# Designing a minibinder against a Roadblock/LAMTOR2 domain

An exposed β-strand poses a double chemical problem. Its backbone needs hydrogen-bond partners, while the side chains around it need neighbours of matching shape and polarity. Our target, a Roadblock/LAMTOR2 domain-containing protein from Persephonella sp., presents such a strand flanked by partly hydrophobic helices. All structures and binding changes here come from a prediction model, and none is measured.

Target sequence: MKEKINEYRDLIDGLFILSSEGMMLEGYLPKGWTEENIYFGVFPVINILRNITKDTFVDITEAQDYTMVITTPDMNVFICVIGDKKKAPLGFLLTTVQEIYTAFLEKYGTKEENIKEIIERWRMNLS

Starting binder, 65 residues: MDLDVYKILPDGDKVEVDEDDVEEVIEVSENILVVILKDGDILIRVYDEEDGSYEYHKVLVNKKN

Structure prediction before any mutation:
């Protein structure tokens, strides 16, 4: 995973994997961000979603200066991608998160989920 | 009536929510509002007290037939 994640450092401001307890397992954060920012700013939403959905989801966040995408292969691990809106449009973040998701499933042999179908349905405005 | 939440389009643009699409509204805290849509997708608004700004989430869920 480390080599795959590092491929994106020039274009993707943050790309990291969180545990179910909100701890960073792998990856890197945007410049100036801390793991405390993630634990208090990002992880609470993950907990809400874990309780509501009980299944795979794709969370798209639009903030003032960044876009973030979060998904999960098995509700125990969360893949997070953060980009500057000028350098990395949402479509690129969605492609990136799908590639990391696929690589995670291949390496760790976790439950297969179909986030590609979820994203494609949304792109066709069916959701 | 004004929920102040948004759907997010694939290009990143935000659009207003039609109240007829809403199934349930949950105020998790004074800073976090969750809106469940009839199609099963979820909208979230998070207020960042430190920055004084809102973050808007569109959550795509797995819709099994």
């Amino acid at each position: 995973m480390k080599e795959k994640i590092n491929e994106y450092r020039d274009l993707i401001d943050g790309l990291f994997i969180l545990s179910s307890e909100g701890m960073m397992l792998e990856g890197y954060l945007p410049k100036g961000w801390t793991e405390e920012n993630i634990y208090f700013g990002v992880f609470p939403v993950i907990n809400i979603l874990r309780n509501i959905t009980k299944d795979t989801f794709v969370d798209i966040t639009e903030a003032q200066d960044y876009t973030m995408v979060i998904t999960t292969p098995d509700m125990n691990v969360f893949i997070c991608v953060i980009g500057d809106k000028k350098k990395a449009p949402l479509g690129f973040l969605l492609t990136t998160v799908q590639e990391i998701y696929t690589a995670f499933l291949e390496k760790y042999g976790t439950k297969e989920e179909n986030i590609k179908e979820i994203i494609e349905r949304w792109r066709m405005n069916l959701s | 009536m004004d929920l102040d939440v948004y759907k997010i389009l694939p290009d990143g643009d935000k659009v207003e929510v039609d109240e007829d699409d809403v199934e349930e509204v949950i105020e998790v805290s004074e800073n976090i509002l969750v809106v469940i849509l009839k199609d099963g997708d979820i909208l979230i608004r998070v207020y960042d007290e430190e920055d004084g700004s809102y973050e808007y989430h569109k959550v795509l869920v797995n819709k099994k037939n």

The binder's sixth strand pairs with the target's, with binder Tyr56, Lys58 and Leu60 making backbone hydrogen bonds to target Glu62, Ile60 and Val58, respectively. Each trial alters the reference, meaning the best design so far. Substituted residues always belong to the binder.

## Trial 1

Ile36 changes to Tyr, Asp41 to Glu, His57 to Phe and Leu60 to Asp. His57 hydrogen-bonds to target Asp59 and Thr61, and Leu60 lies against target Val58, Ile60, Ile118 and Trp122. The other two are peripheral.

The modelled interface deteriorates sharply, and the binder shifts pose. Phe57 cannot make the histidine's hydrogen bonds, and Asp60 keeps side-chain contact only with target Trp122. Either mismatch could be responsible.

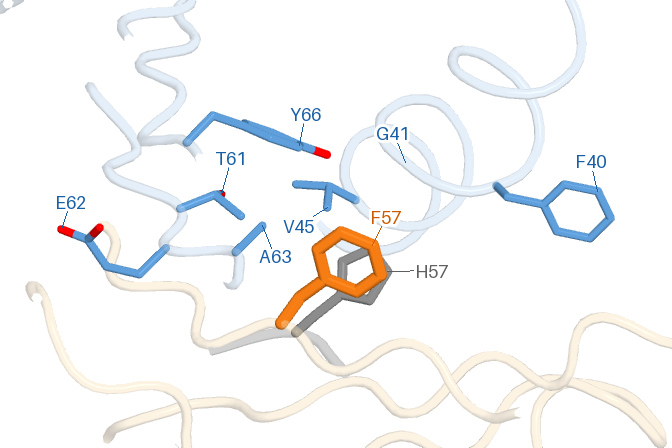
His57 to Phe near target Val45 and Thr61, with the old binder laid onto the new pose (old side chain gray, new orange, target blue). These views use one predicted model apiece and draw its polar contacts as dashes; only those that persist from model to model count as bonds in the text.

## Trial 2

Ile44, which touches target Leu49, changes to Val. Tyr56, paired through its backbone with target Glu62, changes to Phe.

Predicted binding is essentially unchanged, and the reference stays. Val44 only grazes target Val45 and Leu49, while Phe56 keeps the pairing. Neither the lost methyl nor the lost hydroxyl appears essential.

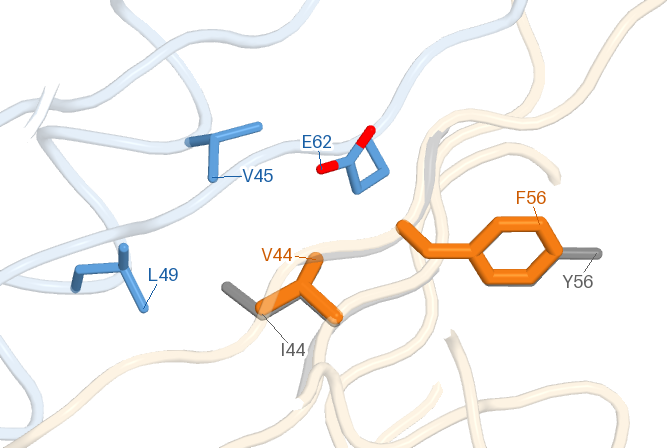
Tyr56 to Phe and Ile44 to Val, with target Val45, Leu49 and Glu62.

## Trial 3

The substitutions are Leu9 to Tyr, Ser53 to Ala, Leu60 to Phe and Asn62 to Met. Leu60 and Asn62 both touch target Ile118, whereas the others make only glancing contact.

This set is predicted to impair binding severely. Phe60 trades target Val58 and Ile118 packing for Asn125, Met62 reaches target Glu117, and binder Ile8 loses its backbone hydrogen bond to target Trp122. The larger side chains may unsettle this region.

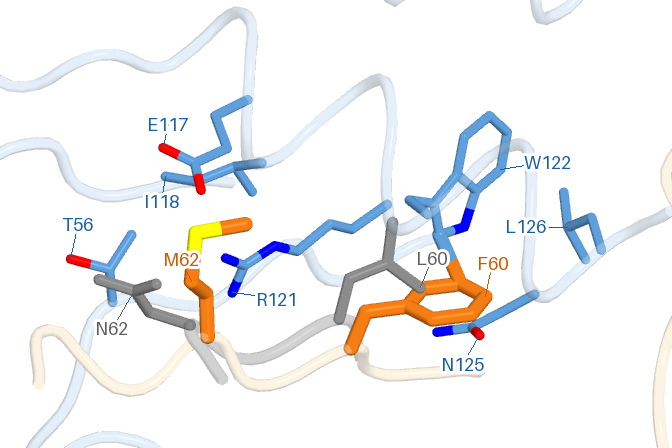
Leu60 to Phe and Asn62 to Met, near target Ile118 and Trp122.

## Trial 4

Asp39, a loop residue skimming target Ser127, changes to Asn. Leu60, in its hydrophobic cluster, changes to Arg.

The pair is expected to hurt greatly. Arg60 keeps the backbone pairing but none of the packing, and binder Ile8 and Pro10 lose their hold on target Trp122. A charge in nonpolar surroundings is the likelier cause.

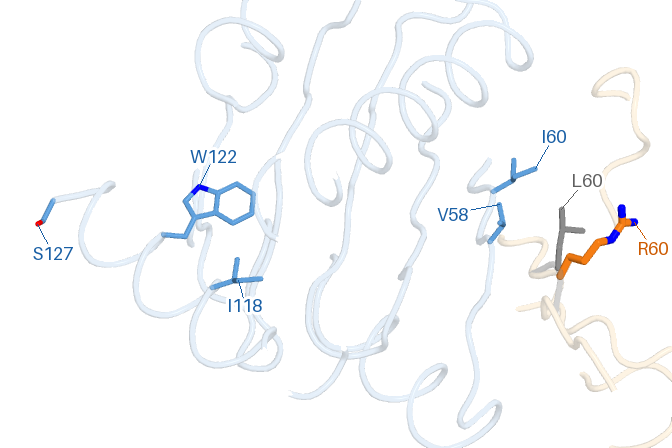
Leu60 to Arg, with target Val58, Ile60, Ile118 and Trp122.

## Trial 5

Ile8 changes to Leu and Lys64 to His. Ile8 rests on target Ile60 and Glu62, while Lys64 has no consistent partner.

The modelled interface deteriorates. Yet Leu8 retains the same contacts, and His64 adds a hydrogen bond to target Asp55, so the contacts leave this loss unexplained.

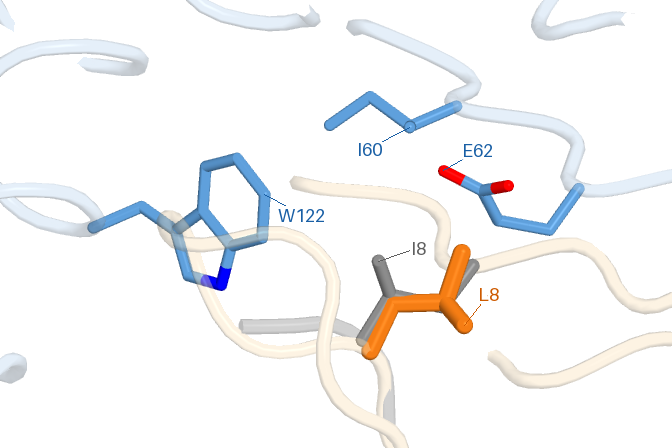
Ile8 to Leu, with target Ile60, Glu62 and Trp122.

## Trial 6

Ile32 changes to Ser, Asp41 to Tyr, Glu55 to Ser and Lys64 to Tyr. Ile32 covers target Ile48, and Glu55 touches target Ala63 and hydrogen-bonds to Tyr66. The others contribute little contact.

Predicted binding falls steeply, and the model cannot place the binder reliably. New contacts are therefore unknown, though the serines plausibly give up both hydrophobic cover and polar reach.

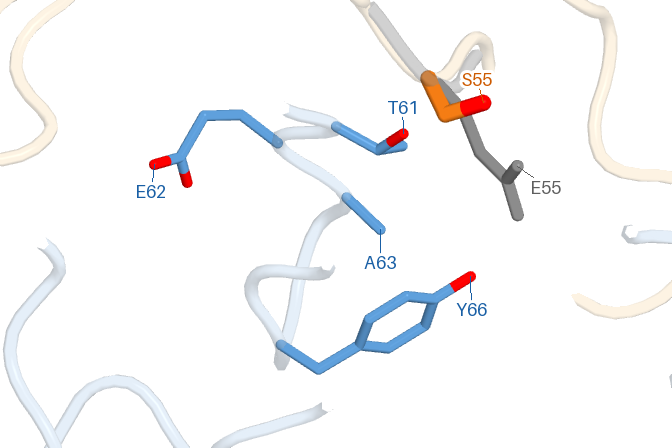
Glu55 to Ser, near target Ala63 and Tyr66.

## Trial 7

Asp41, lightly touching target Ser127, changes to Tyr. Val59, seated against target Leu49, Phe57 and Asp59, changes to Trp.

These substitutions are expected to hurt badly, and no trustworthy pose emerges. Tryptophan may not fit the valine's space, but Tyr41 occurs in both poorly placed designs and is also suspect.

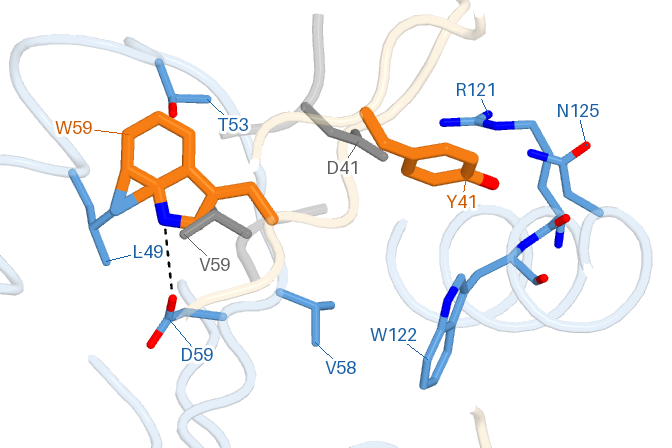
Val59 to Trp and Asp41 to Tyr, near target Leu49, Asp59 and Arg121.

## Trial 8

Ile42, touching target Ile52, changes to Val. Lys63, at the fringe of target Arg121 and Ser127, changes to Asn.

The variant is predicted to impair binding. Val42 still meets target Ile52, but Asn63 makes no lasting contact, binder Ile44 loses target Leu49, and binder Val59 loses target Asp59. The smaller side chain at 42 may loosen neighbouring packing.

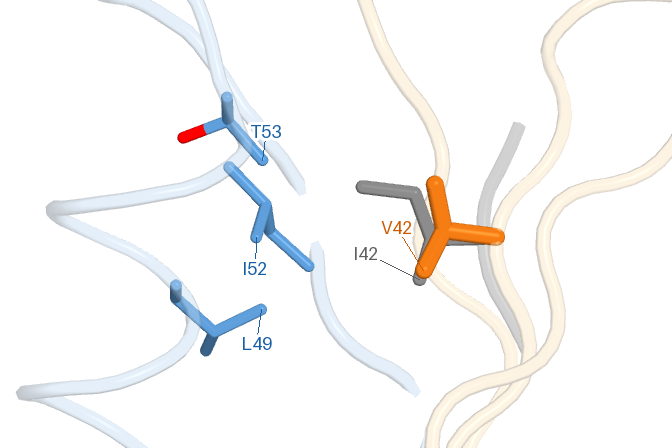
Ile42 to Val, with target Leu49, Ile52 and Thr53.

## Trial 9

Asp13, which has no regular target partner, changes to Glu. Lys58, engaging target Ile60 through its backbone, changes to Tyr.

The modelled interface improves, and this design becomes the reference. Tyr58 keeps the pairing and adds contact with target Trp122. Salt bridges form from binder Lys14 to target Glu62 and from binder Asp41 to target Arg121. Since Glu13 remains unengaged, a tyrosine ring covering the indole is the likelier explanation, though it is not tested alone.

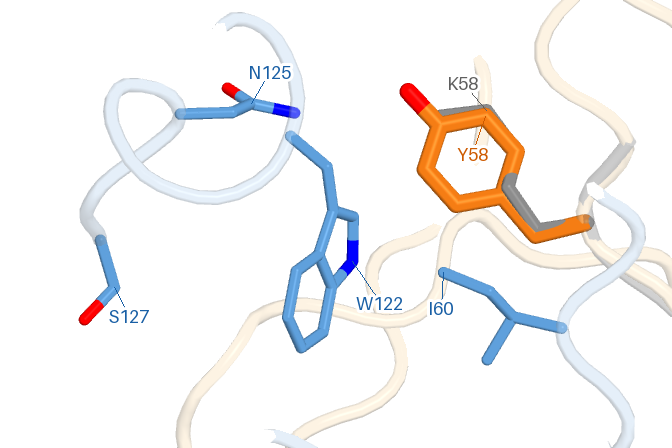
Lys58 to Tyr, near target Ile60 and Trp122.

## Trial 10

Leu9, brushing target Leu90, Trp122 and Asn125, changes to Val. Tyr58, lying against target Trp122, changes to Ala.

This is expected to hurt, so the reference keeps Tyr58. Val9 remains marginal, while Ala58 pairs its backbone but cannot reach the tryptophan. Both recently gained salt bridges vanish, supporting a role for the ring.

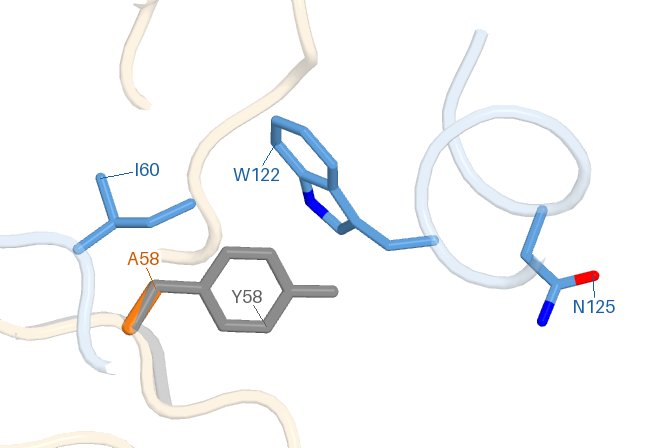
Tyr58 to Ala, with target Ile60, Trp122 and Asn125.

## Trial 11

Met1 changes to Ser, Val22 to Ala, Ser53 to Thr and Tyr54 to Asp. The first two lack stable target contacts, Ser53 touches target Gln64, and Tyr54 skirts target Glu62, Ala63 and Gln64.

Together they are predicted to improve binding, and all four enter the reference. Thr53 keeps the Gln64 contact, and Asp54 stays marginal. The contacts offer no clear reason for the gain, although threonine's preference for strands could contribute.

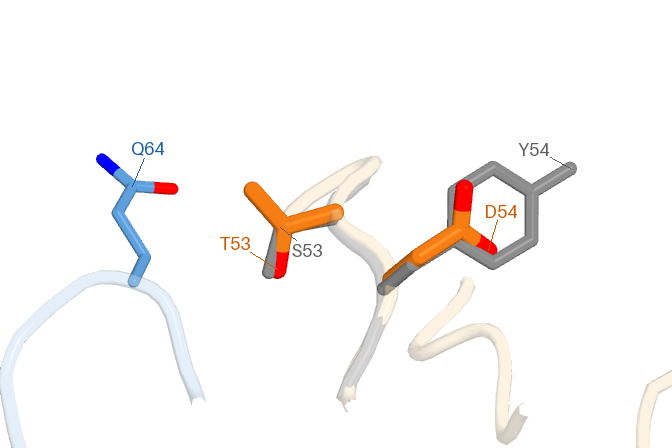
Tyr54 to Asp and Ser53 to Thr, beside target Gln64.

## Trial 12

Val59 changes to Met and Leu60 to Phe. Val59 meets target Leu49, Phe57 and Asp59, and Leu60 now meets target Ile60, Arg121 and Trp122.

The modelled interface deteriorates greatly. Met59 keeps the same partners and Phe60 finds ample hydrophobic contact, but the salt bridges of binder Lys14 and Asp41 break. Extra bulk may displace the binder enough to separate these charge pairs.

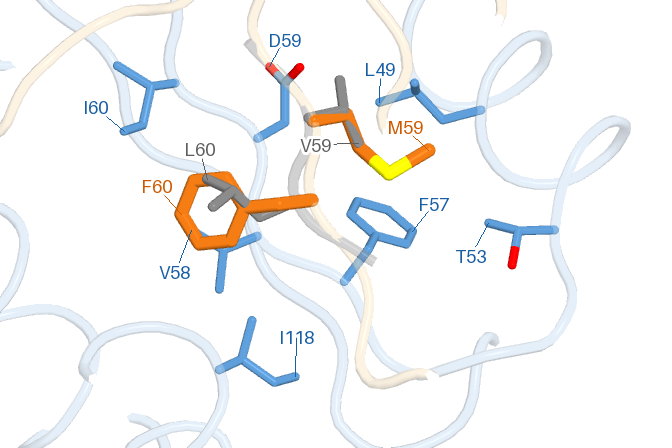
Leu60 to Phe and Val59 to Met, near target Leu49, Phe57 and Ile118.

## Trial 13

Leu60 changes to Phe and Asn62 to Lys. Leu60 sits beside target Trp122, while Asn62 hydrogen-bonds to target Asp55 and the Thr56 backbone and touches Asn114.

The combination is expected to hurt. Lys62 exchanges those bonds for one to target Asn114, Phe60 loses target Ile60 and Arg121 while gaining Ile118, and binder Lys14 releases target Glu62. Both a poorer ring fit and weaker loop anchoring could contribute.

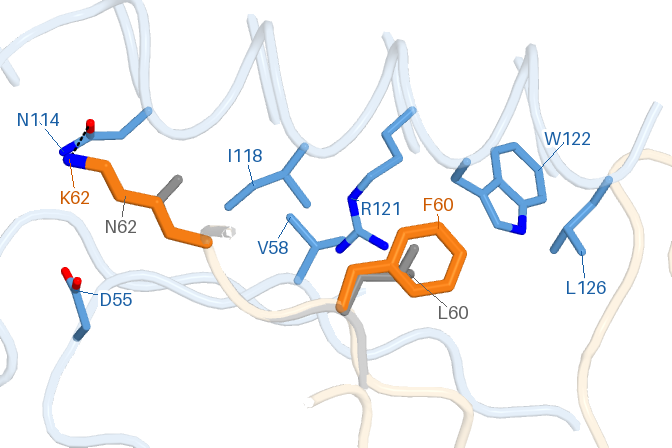
Leu60 to Phe and Asn62 to Lys, near target Asp55, Asn114 and Trp122.

## Trial 14

His57, hydrogen-bonded to target Asp59 and Thr61, changes to Arg. Leu60, against target Ile60, Arg121 and Trp122, changes to Glu.

The model predicts a large loss of binding. Arg57 forms a salt bridge with target Asp59 and keeps the Thr61 bond, but Glu60 retains only backbone pairing. Lost hydrophobic packing probably outweighs the new charge pair.

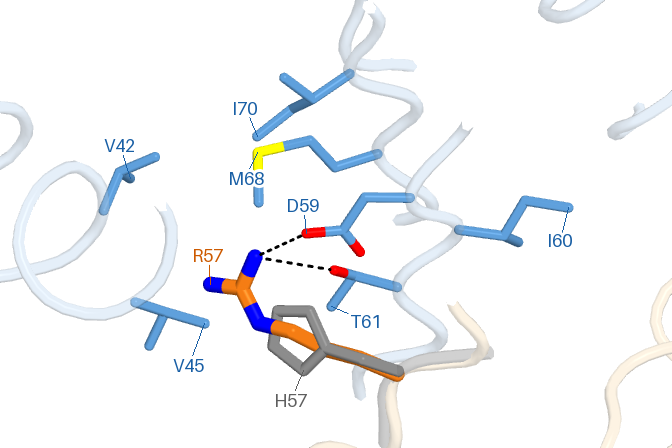
His57 to Arg, near target Val45, Asp59 and Thr61.

## Trial 15

Ile8 changes to Trp, Leu9 to Ala, Val34 to Ile and Leu60 to Tyr. Ile8 and Leu60 both engage target Ile60 and Trp122, while Leu9 and Val34 touch the target only lightly.

These changes are predicted to impair binding heavily. Tyr60 hydrogen-bonds to target Trp122, and Ile34 settles against target Ile48 and Ile52. However, Trp8 loses its backbone bond to Trp122, and binder Tyr58 loses contact with that residue. The added rings may crowd the tryptophan.

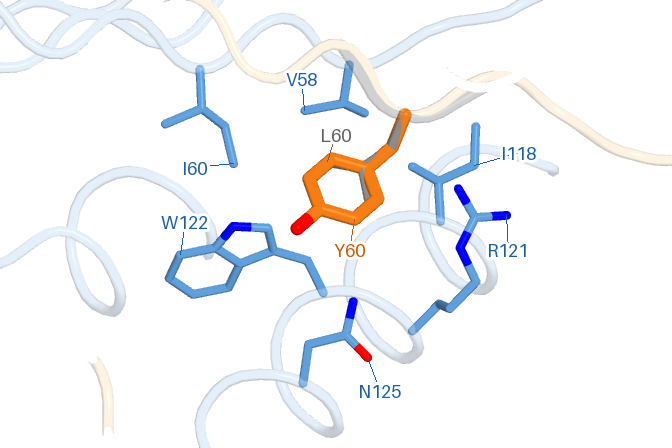
Leu60 to Tyr, near target Ile118, Arg121 and Trp122.

## Trial 16

Pro10, resting on target Trp122 and Arg123, changes to Asp. Leu60, another partner of that tryptophan, changes to Tyr.

The modelled interface deteriorates markedly. Asp10 disengages, Tyr60 packs only against target Ile60, and binder Ile8 loses its backbone bond to Trp122. Stripping the tryptophan of partners is the probable cause.

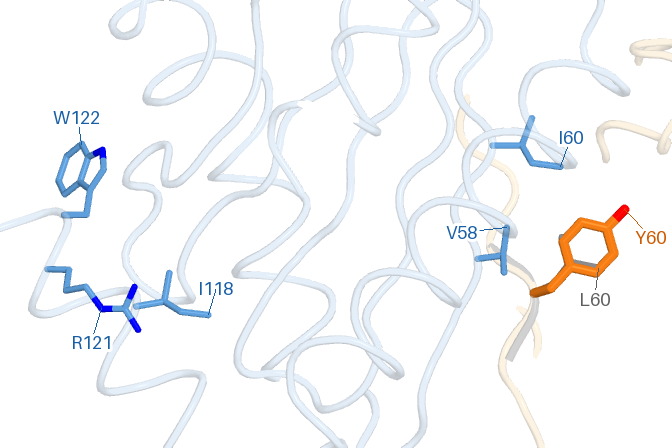
Leu60 to Tyr, with target Val58, Ile60 and Trp122.

## Trial 17

Asp41 changes to Glu, Ile42 to Pro, Tyr56 to Phe and Tyr58 to Met. In that order, the original residues engage target Arg121, Ile52, Glu62 and Trp122.

Predicted binding weakens. Glu41 loses the salt bridge, although the other three keep their partners. Proline may distort its strand, and methionine may cover the tryptophan less well than a ring, but the effects cannot be separated.

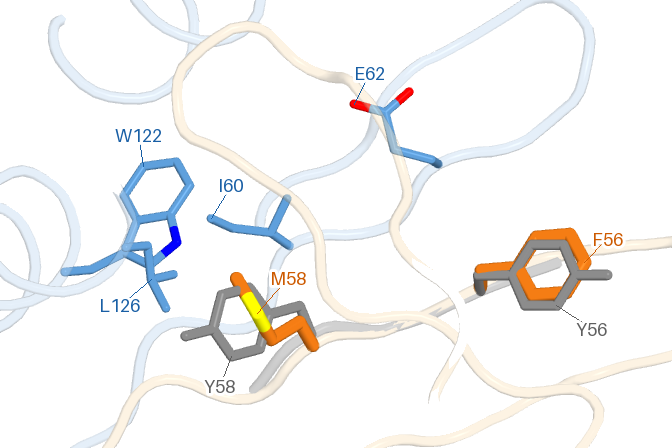
Tyr58 to Met and Tyr56 to Phe, with target Ile60, Glu62 and Trp122.

## Trial 18

His57 changes to Thr and Tyr58 to Val. His57 spans target Val45, Asp59 and Thr61, while Tyr58 covers target Trp122.

The pair is expected to hurt substantially. Thr57 reaches only target Thr61, Val58 touches target Ile60 instead of Trp122, and the salt bridges of binder Lys14 and Asp41 disappear. Both replacements suit strands but seem too short here.

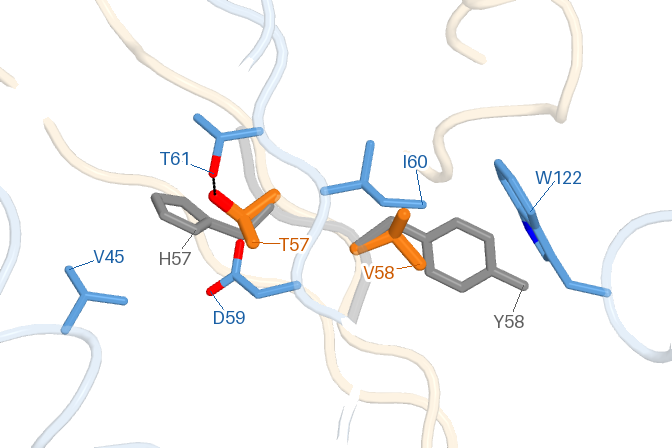
His57 to Thr and Tyr58 to Val, near target Asp59, Thr61 and Trp122.

## What the target asks of a binder

The best design is the reference from trial 11, carrying Met1 to Ser, Asp13 to Glu, Val22 to Ala, Ser53 to Thr, Tyr54 to Asp and Lys58 to Tyr. Its interface is confidently modelled and predicted to be much better than the starting one.

Final binder: SDLDVYKILPDGEKVEVDEDDAEEVIEVSENILVVILKDGDILIRVYDEEDGTDEYHYVLVNKKN

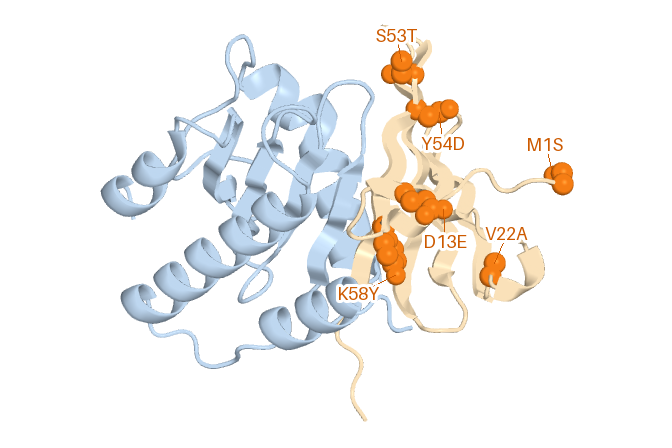
The final complex, with the target pale blue, the binder pale orange and side chains that differ from the start as orange spheres.

Because substitutions come in groups, the preference at each position is an inference. The predictions favor a binder strand paired with the target's through binder positions 56, 58 and 60. On one face, they favor an aromatic Tyr58 and a medium-sized aliphatic Leu60 around target Trp122, supported by binder Ile8 and Pro10. On the other, they favor His57 for hydrogen bonds to target Asp59 and Thr61, and a compact Val59 against target Leu49 and Phe57.

Nonpolar binder Ile32 and Ile42 cover target Ile48 and Ile52. At the rim, the favored design pairs binder Lys14 with target Glu62, binder Asp41 with target Arg121, and binder Asn62 with target Asp55. Trimming binder Ile44 or the Tyr56 hydroxyl appears tolerable.

The predictions argue against charges or aromatic rings at binder position 60, extra bulk at 59, and short side chains at 57 and 58. New contacts tend not to pay when they come at the expense of those around target Trp122.